Researcher: The target is 7-cyano-7-deazaguanine reductase from Azospirillum: MRRERLSTRPSPDARHDFLVELRGEPLPGVRLTLRLVPDLLVPDPASVVTYLAEFAGYADGLEALAVAILDDINNELVPRWVEVAVESDTPLPHRVVIEDRQPAWDNPRLVGRLRPL

The starting binder is a nanobody: QVQLVESGGGMVQPGGSLRLSCAASGFTFSDYFMSWVRRAPGKGPEWVSTINPRNNYISYADSVKGRFTISRDNAKNTLYLQMNSLKPEDTALYYCTASRYRRRPALGDEPAYWGQGTQVTVSS

A model of the two together, with the target as the first chain:
């Protein structure tokens, strides 16, 4: 199972909201920008590399890819907030962005500082 | 065919303890967030606690922190709730729930699966 490759460490400071941004390439020509605000767990960046490699041969389209990554991050990292952006130039330049958050959490000042799509 | 079967409820005096169990079948238990939700008489559902698949993210409602402990045994497909220092306010029907994602039913999210519940009554 792909998400089993993700590993985590305890957050160094659960009292503050801070942003973690990771970039990767789950498939040739597909660019991932993953942004999250950790709750209790922070990702191990090396494990994300191994995790993304498990998408080799994925063929269900960019929307399904974004959802699959979102689900895995929600299940393994359990962040306060997460944004998955995947984009490709083929067959047509396009981007899929999906976001989720813990329902009780909000931090509009932090999220509002991020570059809009 | 999915089943969640709760057990371990009963009557106890204030200050007492109970251990609830939830036996799961019909789905891959180790892939699911498991939660306890309770419904007290005359009230809507109240989320109690959630545990993630890997048992490394555990959260509790403020009303039960320090008194209740959620745990899971993925080899036995079983969820537990150890309830200590019970209060009359803990009297409720306790449901086991399962969701593919992190869920808290009190926030409008619906779990994928619900048990039938086990009654806990804290009274003299």
């Amino acid at each position: 199972m792909r998400r089993e490759r993700l590993s985590t460490r305890p957050s160094p400071d659960a009292r503050h909201d801070f942003l973690v941004e990771l970039r990767g390439e789950p498939l040739p020509g597909v660019r991932l920008t993953l942004r999250l605000v950790p709750d209790l767990l922070v990702p191990d960046p090396a494990s994300v590399v191994t995790y993304l490699a498990e998408f080799a041969g994925y063929a269900d389209g960019l929307e399904a890819l974004a959802v699959a990554i979102l689900d895995d991050i929600n299940n393994e990292l359990v962040p306060r907030w997460v944004e998955v952006a995947v984009e490709s130039d083929t067959p047509l330049p396009h981007r899929v962005v999906i976001e989720d958050r813990q329902p009780a959490w909000d931090n509009p000042r932090l999220v509002g500082r991020l570059r809009p799509l | 065919q999915v089943q969640l079967v709760e057990s371990g409820g009963g009557m106890v005096q204030p200050g007492g303890s109970l251990r609830l169990s939830c036996a799961a079948s019909g789905f891959t238990f180790s892939d699911y967030f498991m939660s306890w939700v309770r419904r007290a008489p005359g009230k809507g559902p109240e989320w109690v606690s959630t545990i993630n698949p890997r048992n490394n993210y555990i959260s509790y409602a403020d009303s039960v922190k320090g008194r209740f402990t959620i745990s899971r045994d993925n080899a036995k497909n079983t969820l537990y709730l150890q309830m200590n220092s019970l209060k009359p306010e803990d009297t409720a029907l306790y449901y086991c729930t399962a969701s593919r994602y992190r869920r808290r039913p009190a926030l409008g999210d619906e779990p994928a699966y619900w048990g039938q519940g086990t009654q806990v009554t804290v009274s003299s």

How does it sit?

Modeller: All structures and binding effects here are computed, not measured. Numbering runs sequentially along each chain, without an antibody scheme.

In the binder's CDR1, Asp31 forms a salt bridge with target Arg3, and Phe33 rests on target Asn75 and Val78. In CDR2, Arg54 pairs with target Glu76 and hydrogen-bonds to the target backbone at Arg3, Glu4 and Leu6. Binder Asn56 lies against target Leu41, while binder Tyr57 hydrogen-bonds to target Asp39 and covers target Leu40 and Val78. In CDR3, Arg100 sits near target Arg3, Tyr101 meets target Asp71, and Arg102 meets target Val78.

Researcher: What is the net effect of the binder replacements p.Arg54Leu and p.Leu107Tyr?

Modeller: A large predicted loss in binding, with no reliable pose. Leucine cannot reproduce binder Arg54's salt bridge or its hydrogen bonds to the target backbone. Binder Leu107 has no stable contact to lose, so position 54 is the likelier cause.

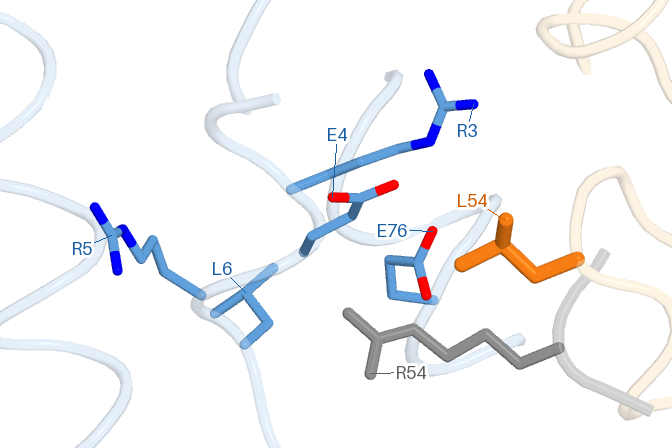
Binder p.Arg54Leu near target Arg3, Glu4, Leu6 and Glu76, with the old side chain gray, the new one orange and target residues blue. In every panel, a dashed line is a polar contact in that particular model; the description keeps to bonds found in a majority of the models.

Researcher: Up, down or flat: binding after p.Asp31Asn and p.Tyr57Ile?

Modeller: Far down, by prediction, and the binder cannot be placed with confidence. Asparagine lacks the charge that pairs with target Arg3, and isoleucine lacks the hydroxyl for target Asp39. Either loss could matter.

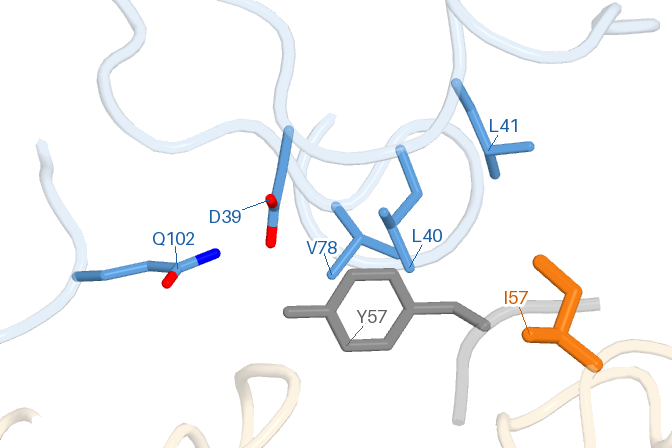
Binder p.Tyr57Ile beside target Asp39, Leu40 and Val78.

Researcher: What is the expected outcome of p.Tyr57Asp with p.Tyr101Asn?

Modeller: Probably much diminished binding, with no dependable pose. Both aromatic rings go, and the new aspartate would face target Asp39, where repulsion is plausible. Asparagine also offers target Asp71 less surface.

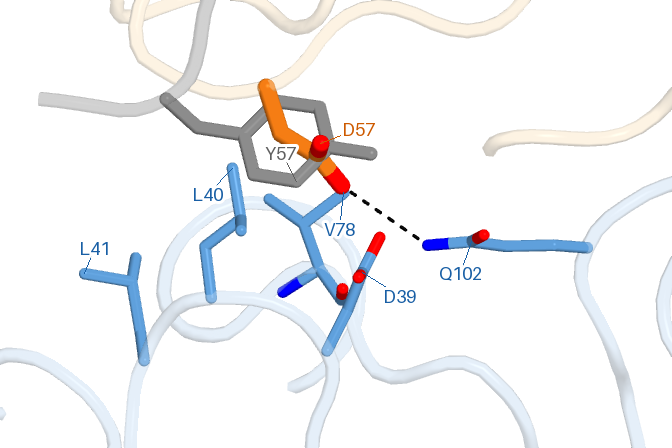
Binder p.Tyr57Asp beside target Asp39, Leu40 and Val78.

Researcher: Any binding benefit from p.Tyr57Arg and p.Arg102Leu?

Modeller: None. The pair is a severe predicted liability and leaves the pose uncertain. Arginine could complement target Asp39, but may fit over target Leu40 and Val78 less well than a ring. Binder Arg102's contact with that valine is also at stake.

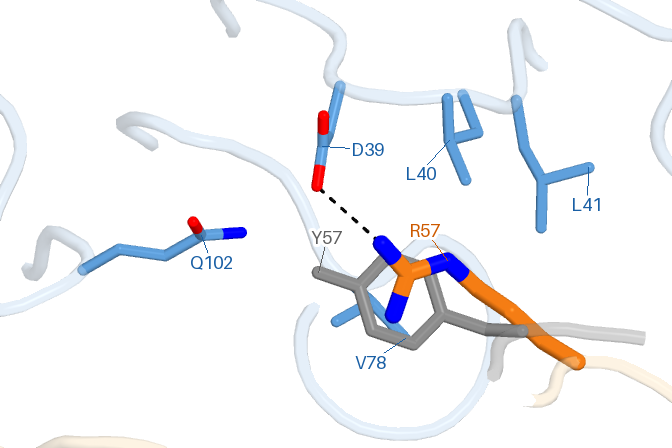
Binder p.Tyr57Arg beside target Asp39, Leu40 and Val78.

Researcher: How do p.Arg54Tyr and p.Asn56Ile alter the interaction?

Modeller: The modelled interaction is greatly diminished, and no convincing pose emerges. Tyrosine, like leucine, offers target Glu76 no positive charge. Isoleucine might suit target Leu41, but its own effect is hidden. The starting design remains the incumbent.

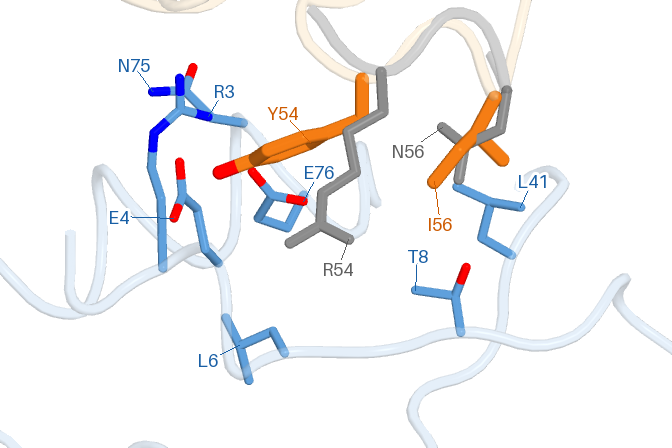
Binder p.Arg54Tyr and p.Asn56Ile, laid onto the earlier pose, near target Arg3, Leu41 and Glu76.

Researcher: With p.Arg100Asn and p.Arg102Leu, is the binder stronger or weaker than the incumbent?

Modeller: Stronger, as predicted, and both replacements carry forward. Binder Arg100 has a backbone hydrogen bond to target Asn75 but puts positive charge near target Arg3; asparagine makes no lasting contact. Binder position 102 leaves target Val78 and only brushes target Asp71. New contacts hardly explain the gain, so relief of repulsion is a reasonable but untested inference.

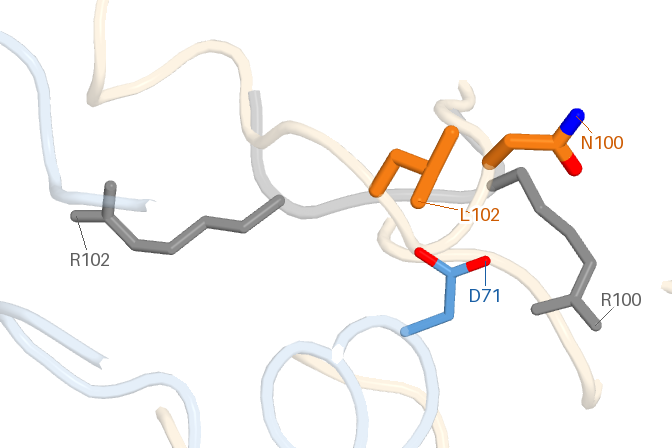
Binder p.Arg100Asn and p.Arg102Leu near target Asp71, with the old binder laid onto the new pose.

Researcher: What is the net effect of adding p.Asn56Gly and p.Tyr101Asn?

Modeller: A large predicted loss, without a trustworthy pose. In the incumbent, Asn56 hydrogen-bonds to target Thr8 and touches target Leu41, while Tyr101 now rests on target Asn75. Shrinking both side chains probably removes that support, and glycine may loosen CDR2.

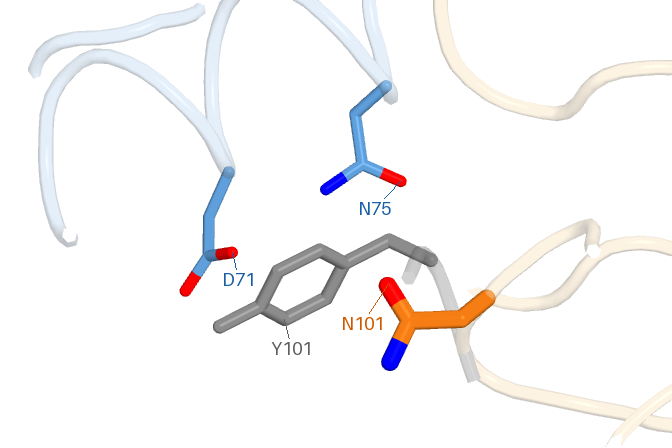
Binder p.Tyr101Asn, laid onto the earlier pose, near target Asp71 and Asn75.

Researcher: Is binding up, down or flat after p.Arg104Ser and p.Leu107Trp?

Modeller: About flat in the prediction, so the incumbent stays. Binder Arg104 grazes target Gln102, whereas serine settles against target Pro103. Binder Leu107 lies on both of those target residues, whereas tryptophan finds no consistent partner. The contacts gained and lost may cancel, or simply matter little.

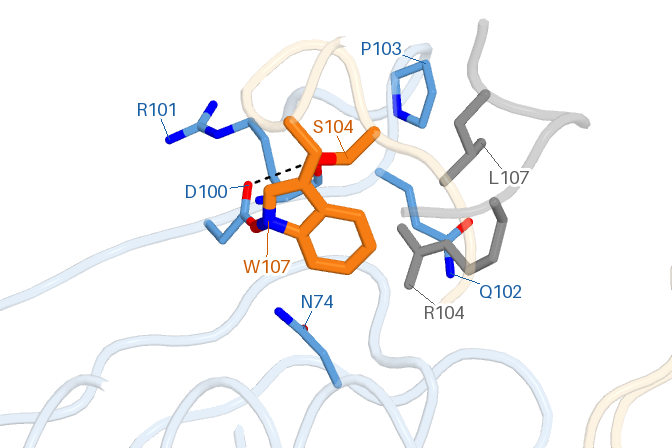
Binder p.Arg104Ser and p.Leu107Trp near target Gln102 and Pro103, with the old binder laid onto the new pose.

Researcher: What should we expect from p.Asn52Lys with p.Arg104Ser?

Modeller: Much weaker binding is expected, and the pose is unresolved. Binder Asn52 lightly touches target Asn75, and a long, charged lysine may not fit there. The serine appears tolerated in the previous design, which points toward the lysine without proving it responsible.

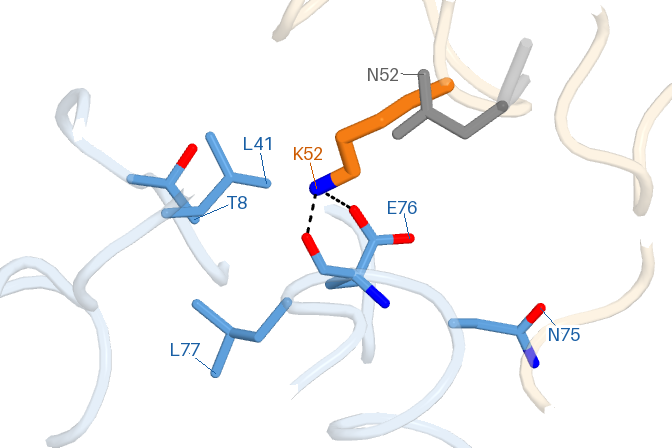
Binder p.Asn52Lys near target Leu41, Asn75 and Glu76.

Researcher: Any benefit from p.Phe33Met and p.Tyr101Arg?

Modeller: Yes, a large predicted benefit, making this design the incumbent. Binder position 101 exchanges packing on target Asn75 for a salt bridge with target Asp71. Where phenylalanine covers target Asn75 and Val78, flexible methionine lies on target Asn74 and Val78, with a backbone hydrogen bond to target Asn75.

The pose also shifts, adding hydrogen bonds from binder Ser30 to target Arg3 and from binder Asp31 and Asn52 to target Asn75. The two replacements may together seat the loops better against the target helix, but neither can be credited alone.

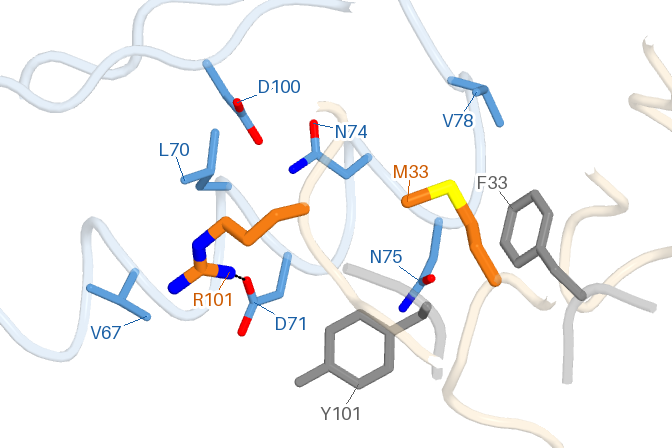
Binder p.Phe33Met and p.Tyr101Arg near target Asp71, Asn74, Asn75 and Val78.

Researcher: How does the interaction change with p.Met33Phe and p.Leu102Arg?

Modeller: It is predicted to weaken sharply. The incumbent's Leu102 now nestles among target Asn74, Val78, Pro79, Asp100, Arg101 and Gln102, with a backbone hydrogen bond to that aspartate. Arginine leaves this site to pair with target Asp71, and phenylalanine returns to target Asn75 and Val78.

The pose moves, and the new hydrogen bonds from binder Ser30, Asp31 and Asn52 disappear. Binder Arg104 gains a salt bridge with target Asp100, but extra charge pairs apparently cannot replace the lost fit.

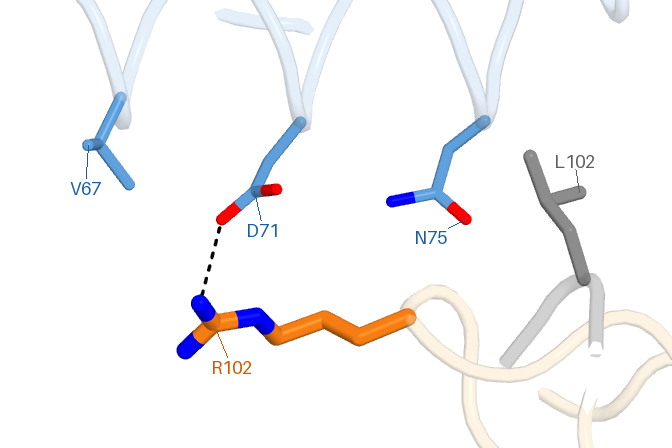
Binder p.Leu102Arg near target Val67, Asp71 and Asn75, with the old binder laid onto the new pose.

Researcher: Do p.Ser30Gln and p.Asn100Ser make a stronger binder or a weaker one?

Modeller: A much weaker one, as modelled. Glutamine keeps the backbone hydrogen bond to target Arg3 and adds contact with target Met1. However, the incumbent's Asn100 rests on target Asp71 and has a backbone hydrogen bond to target Asn74, while serine merely skims target Asn75. Binder Met33 and Leu102 also lose touch with target Asn74, suggesting that the asparagine helps position them.

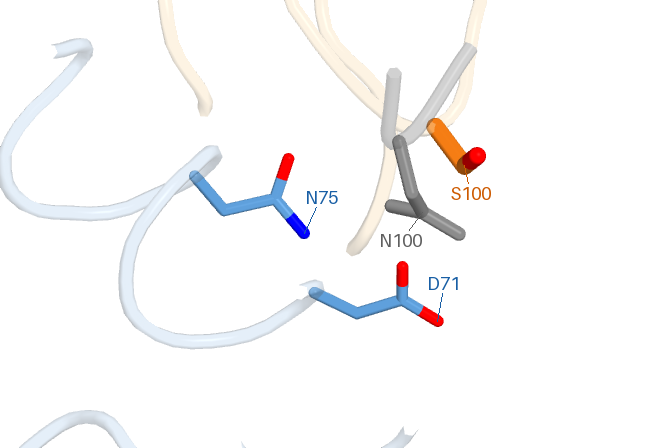
Binder p.Asn100Ser near target Asp71 and Asn75.

Researcher: What is the expected outcome of p.Pro53Gly and p.Arg103Asn?

Modeller: Improved binding is expected, and this design becomes the incumbent. Glycine trades proline's packing on target Arg3 and Asn75 for a backbone hydrogen bond to the latter. Binder Met33 now packs against that asparagine instead of hydrogen-bonding to it.

Binder Arg103 pairs with target Asp100 but lies near positively charged target Arg101. Its replacement makes a backbone hydrogen bond to the aspartate and a backbone-to-backbone one with the arginine. Less repulsion and better backbone pairing may both contribute.

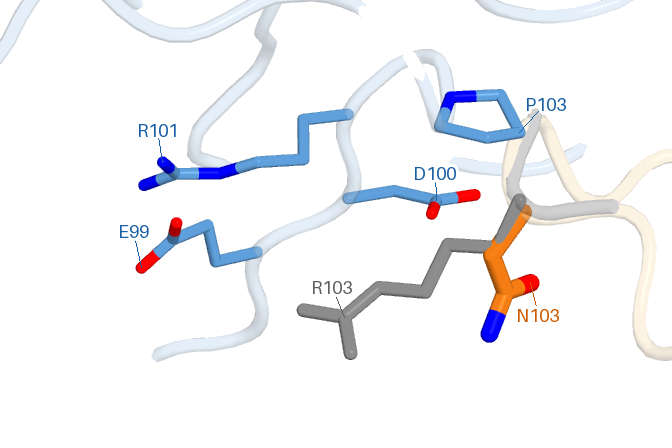
Binder p.Arg103Asn near target Asp100 and Arg101.

Researcher: Do p.Asn52Asp and p.Arg54Pro bring any benefit?

Modeller: None. They are a major predicted liability, with no settled pose. Binder Asn52 hydrogen-bonds to the backbone of target Asn75; aspartate cannot donate such a bond and brings negative charge near target Glu76. Proline removes the salt bridge to that glutamate and the hydrogen bonds to target Glu4 and Leu6.

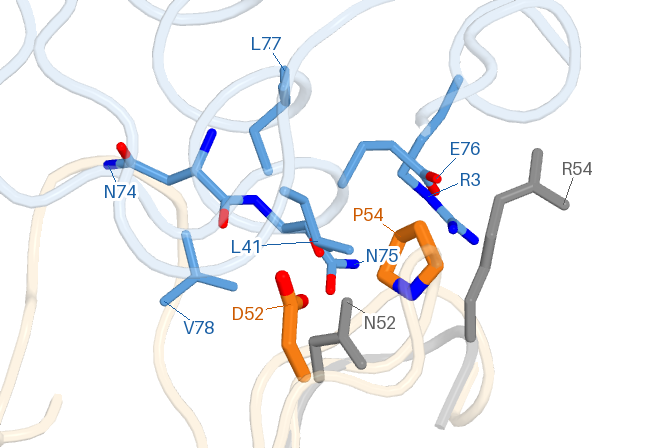
Binder p.Asn52Asp and p.Arg54Pro, laid onto the earlier pose, near target Asn75, Glu76 and Val78.

Researcher: How do p.Asp31Tyr and p.Asn52Ser affect the interaction?

Modeller: The computed interaction is greatly diminished. Tyrosine lies on target Met1 and Arg3, with a backbone hydrogen bond to the latter, but forfeits the salt bridge. The shorter serine scarcely reaches target Asn75 and Val78. Binder Ser30 and Gly53 lose hydrogen bonds too, and new contacts from binder Met33, Arg54 and Asn56 apparently do not compensate.

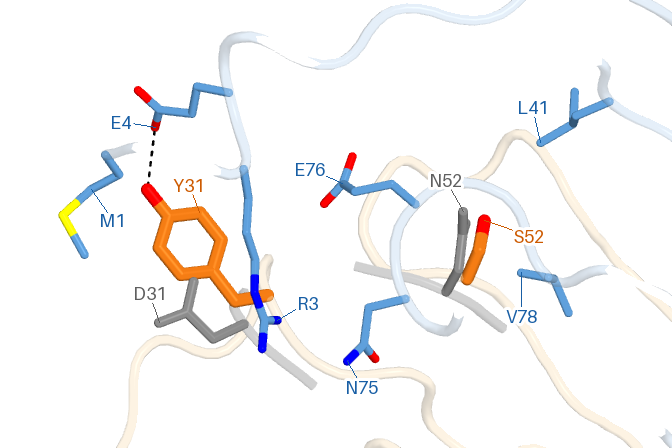
Binder p.Asp31Tyr and p.Asn52Ser near target Met1, Arg3, Asn75 and Val78.

Researcher: Which design is best overall?

Modeller: The one carrying p.Phe33Met, p.Pro53Gly, p.Arg100Asn, p.Tyr101Arg, p.Arg102Leu and p.Arg103Asn. Its interface is confidently modelled, and its predicted binding is far better than at the start: QVQLVESGGGMVQPGGSLRLSCAASGFTFSDYMMSWVRRAPGKGPEWVSTINGRNNYISYADSVKGRFTISRDNAKNTLYLQMNSLKPEDTALYYCTASNRLNRPALGDEPAYWGQGTQVTVSS

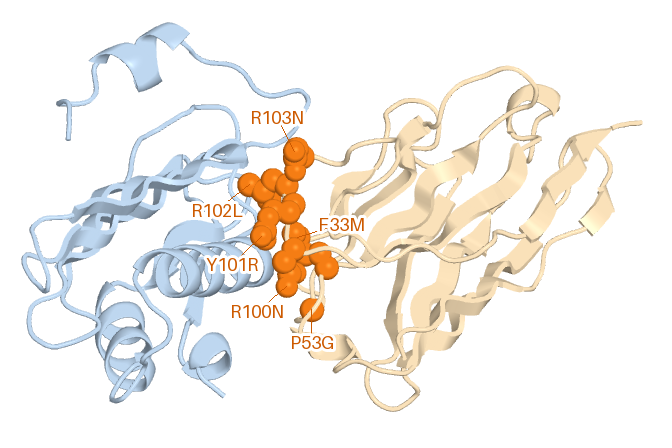
The final complex, with the target pale blue, the binder pale orange and side chains that differ from the start as orange spheres.

Researcher: What does this target want from a binder?

Modeller: The predictions favor three charge pairs: binder Asp31 with target Arg3, binder Arg54 with target Glu76, and binder Arg101 with target Asp71. They favor nonpolar binder Met33 and Leu102 around target Asn74 and Val78, and an aromatic hydrogen-bond donor, binder Tyr57, beside target Asp39. Compact, neutral residues complete the hydrogen-bond network: binder Asn52, Gly53 and Asn100 along the target helix, and binder Asn103 against the target strand.

They disfavor designs that give up binder Asn52, Arg54 or Tyr57. Arginine also appears best avoided at binder positions 100 and 103, near the target's own arginines, and at 102, where leucine fits snugly. Because the replacements all come in pairs, each single-position preference remains an inference.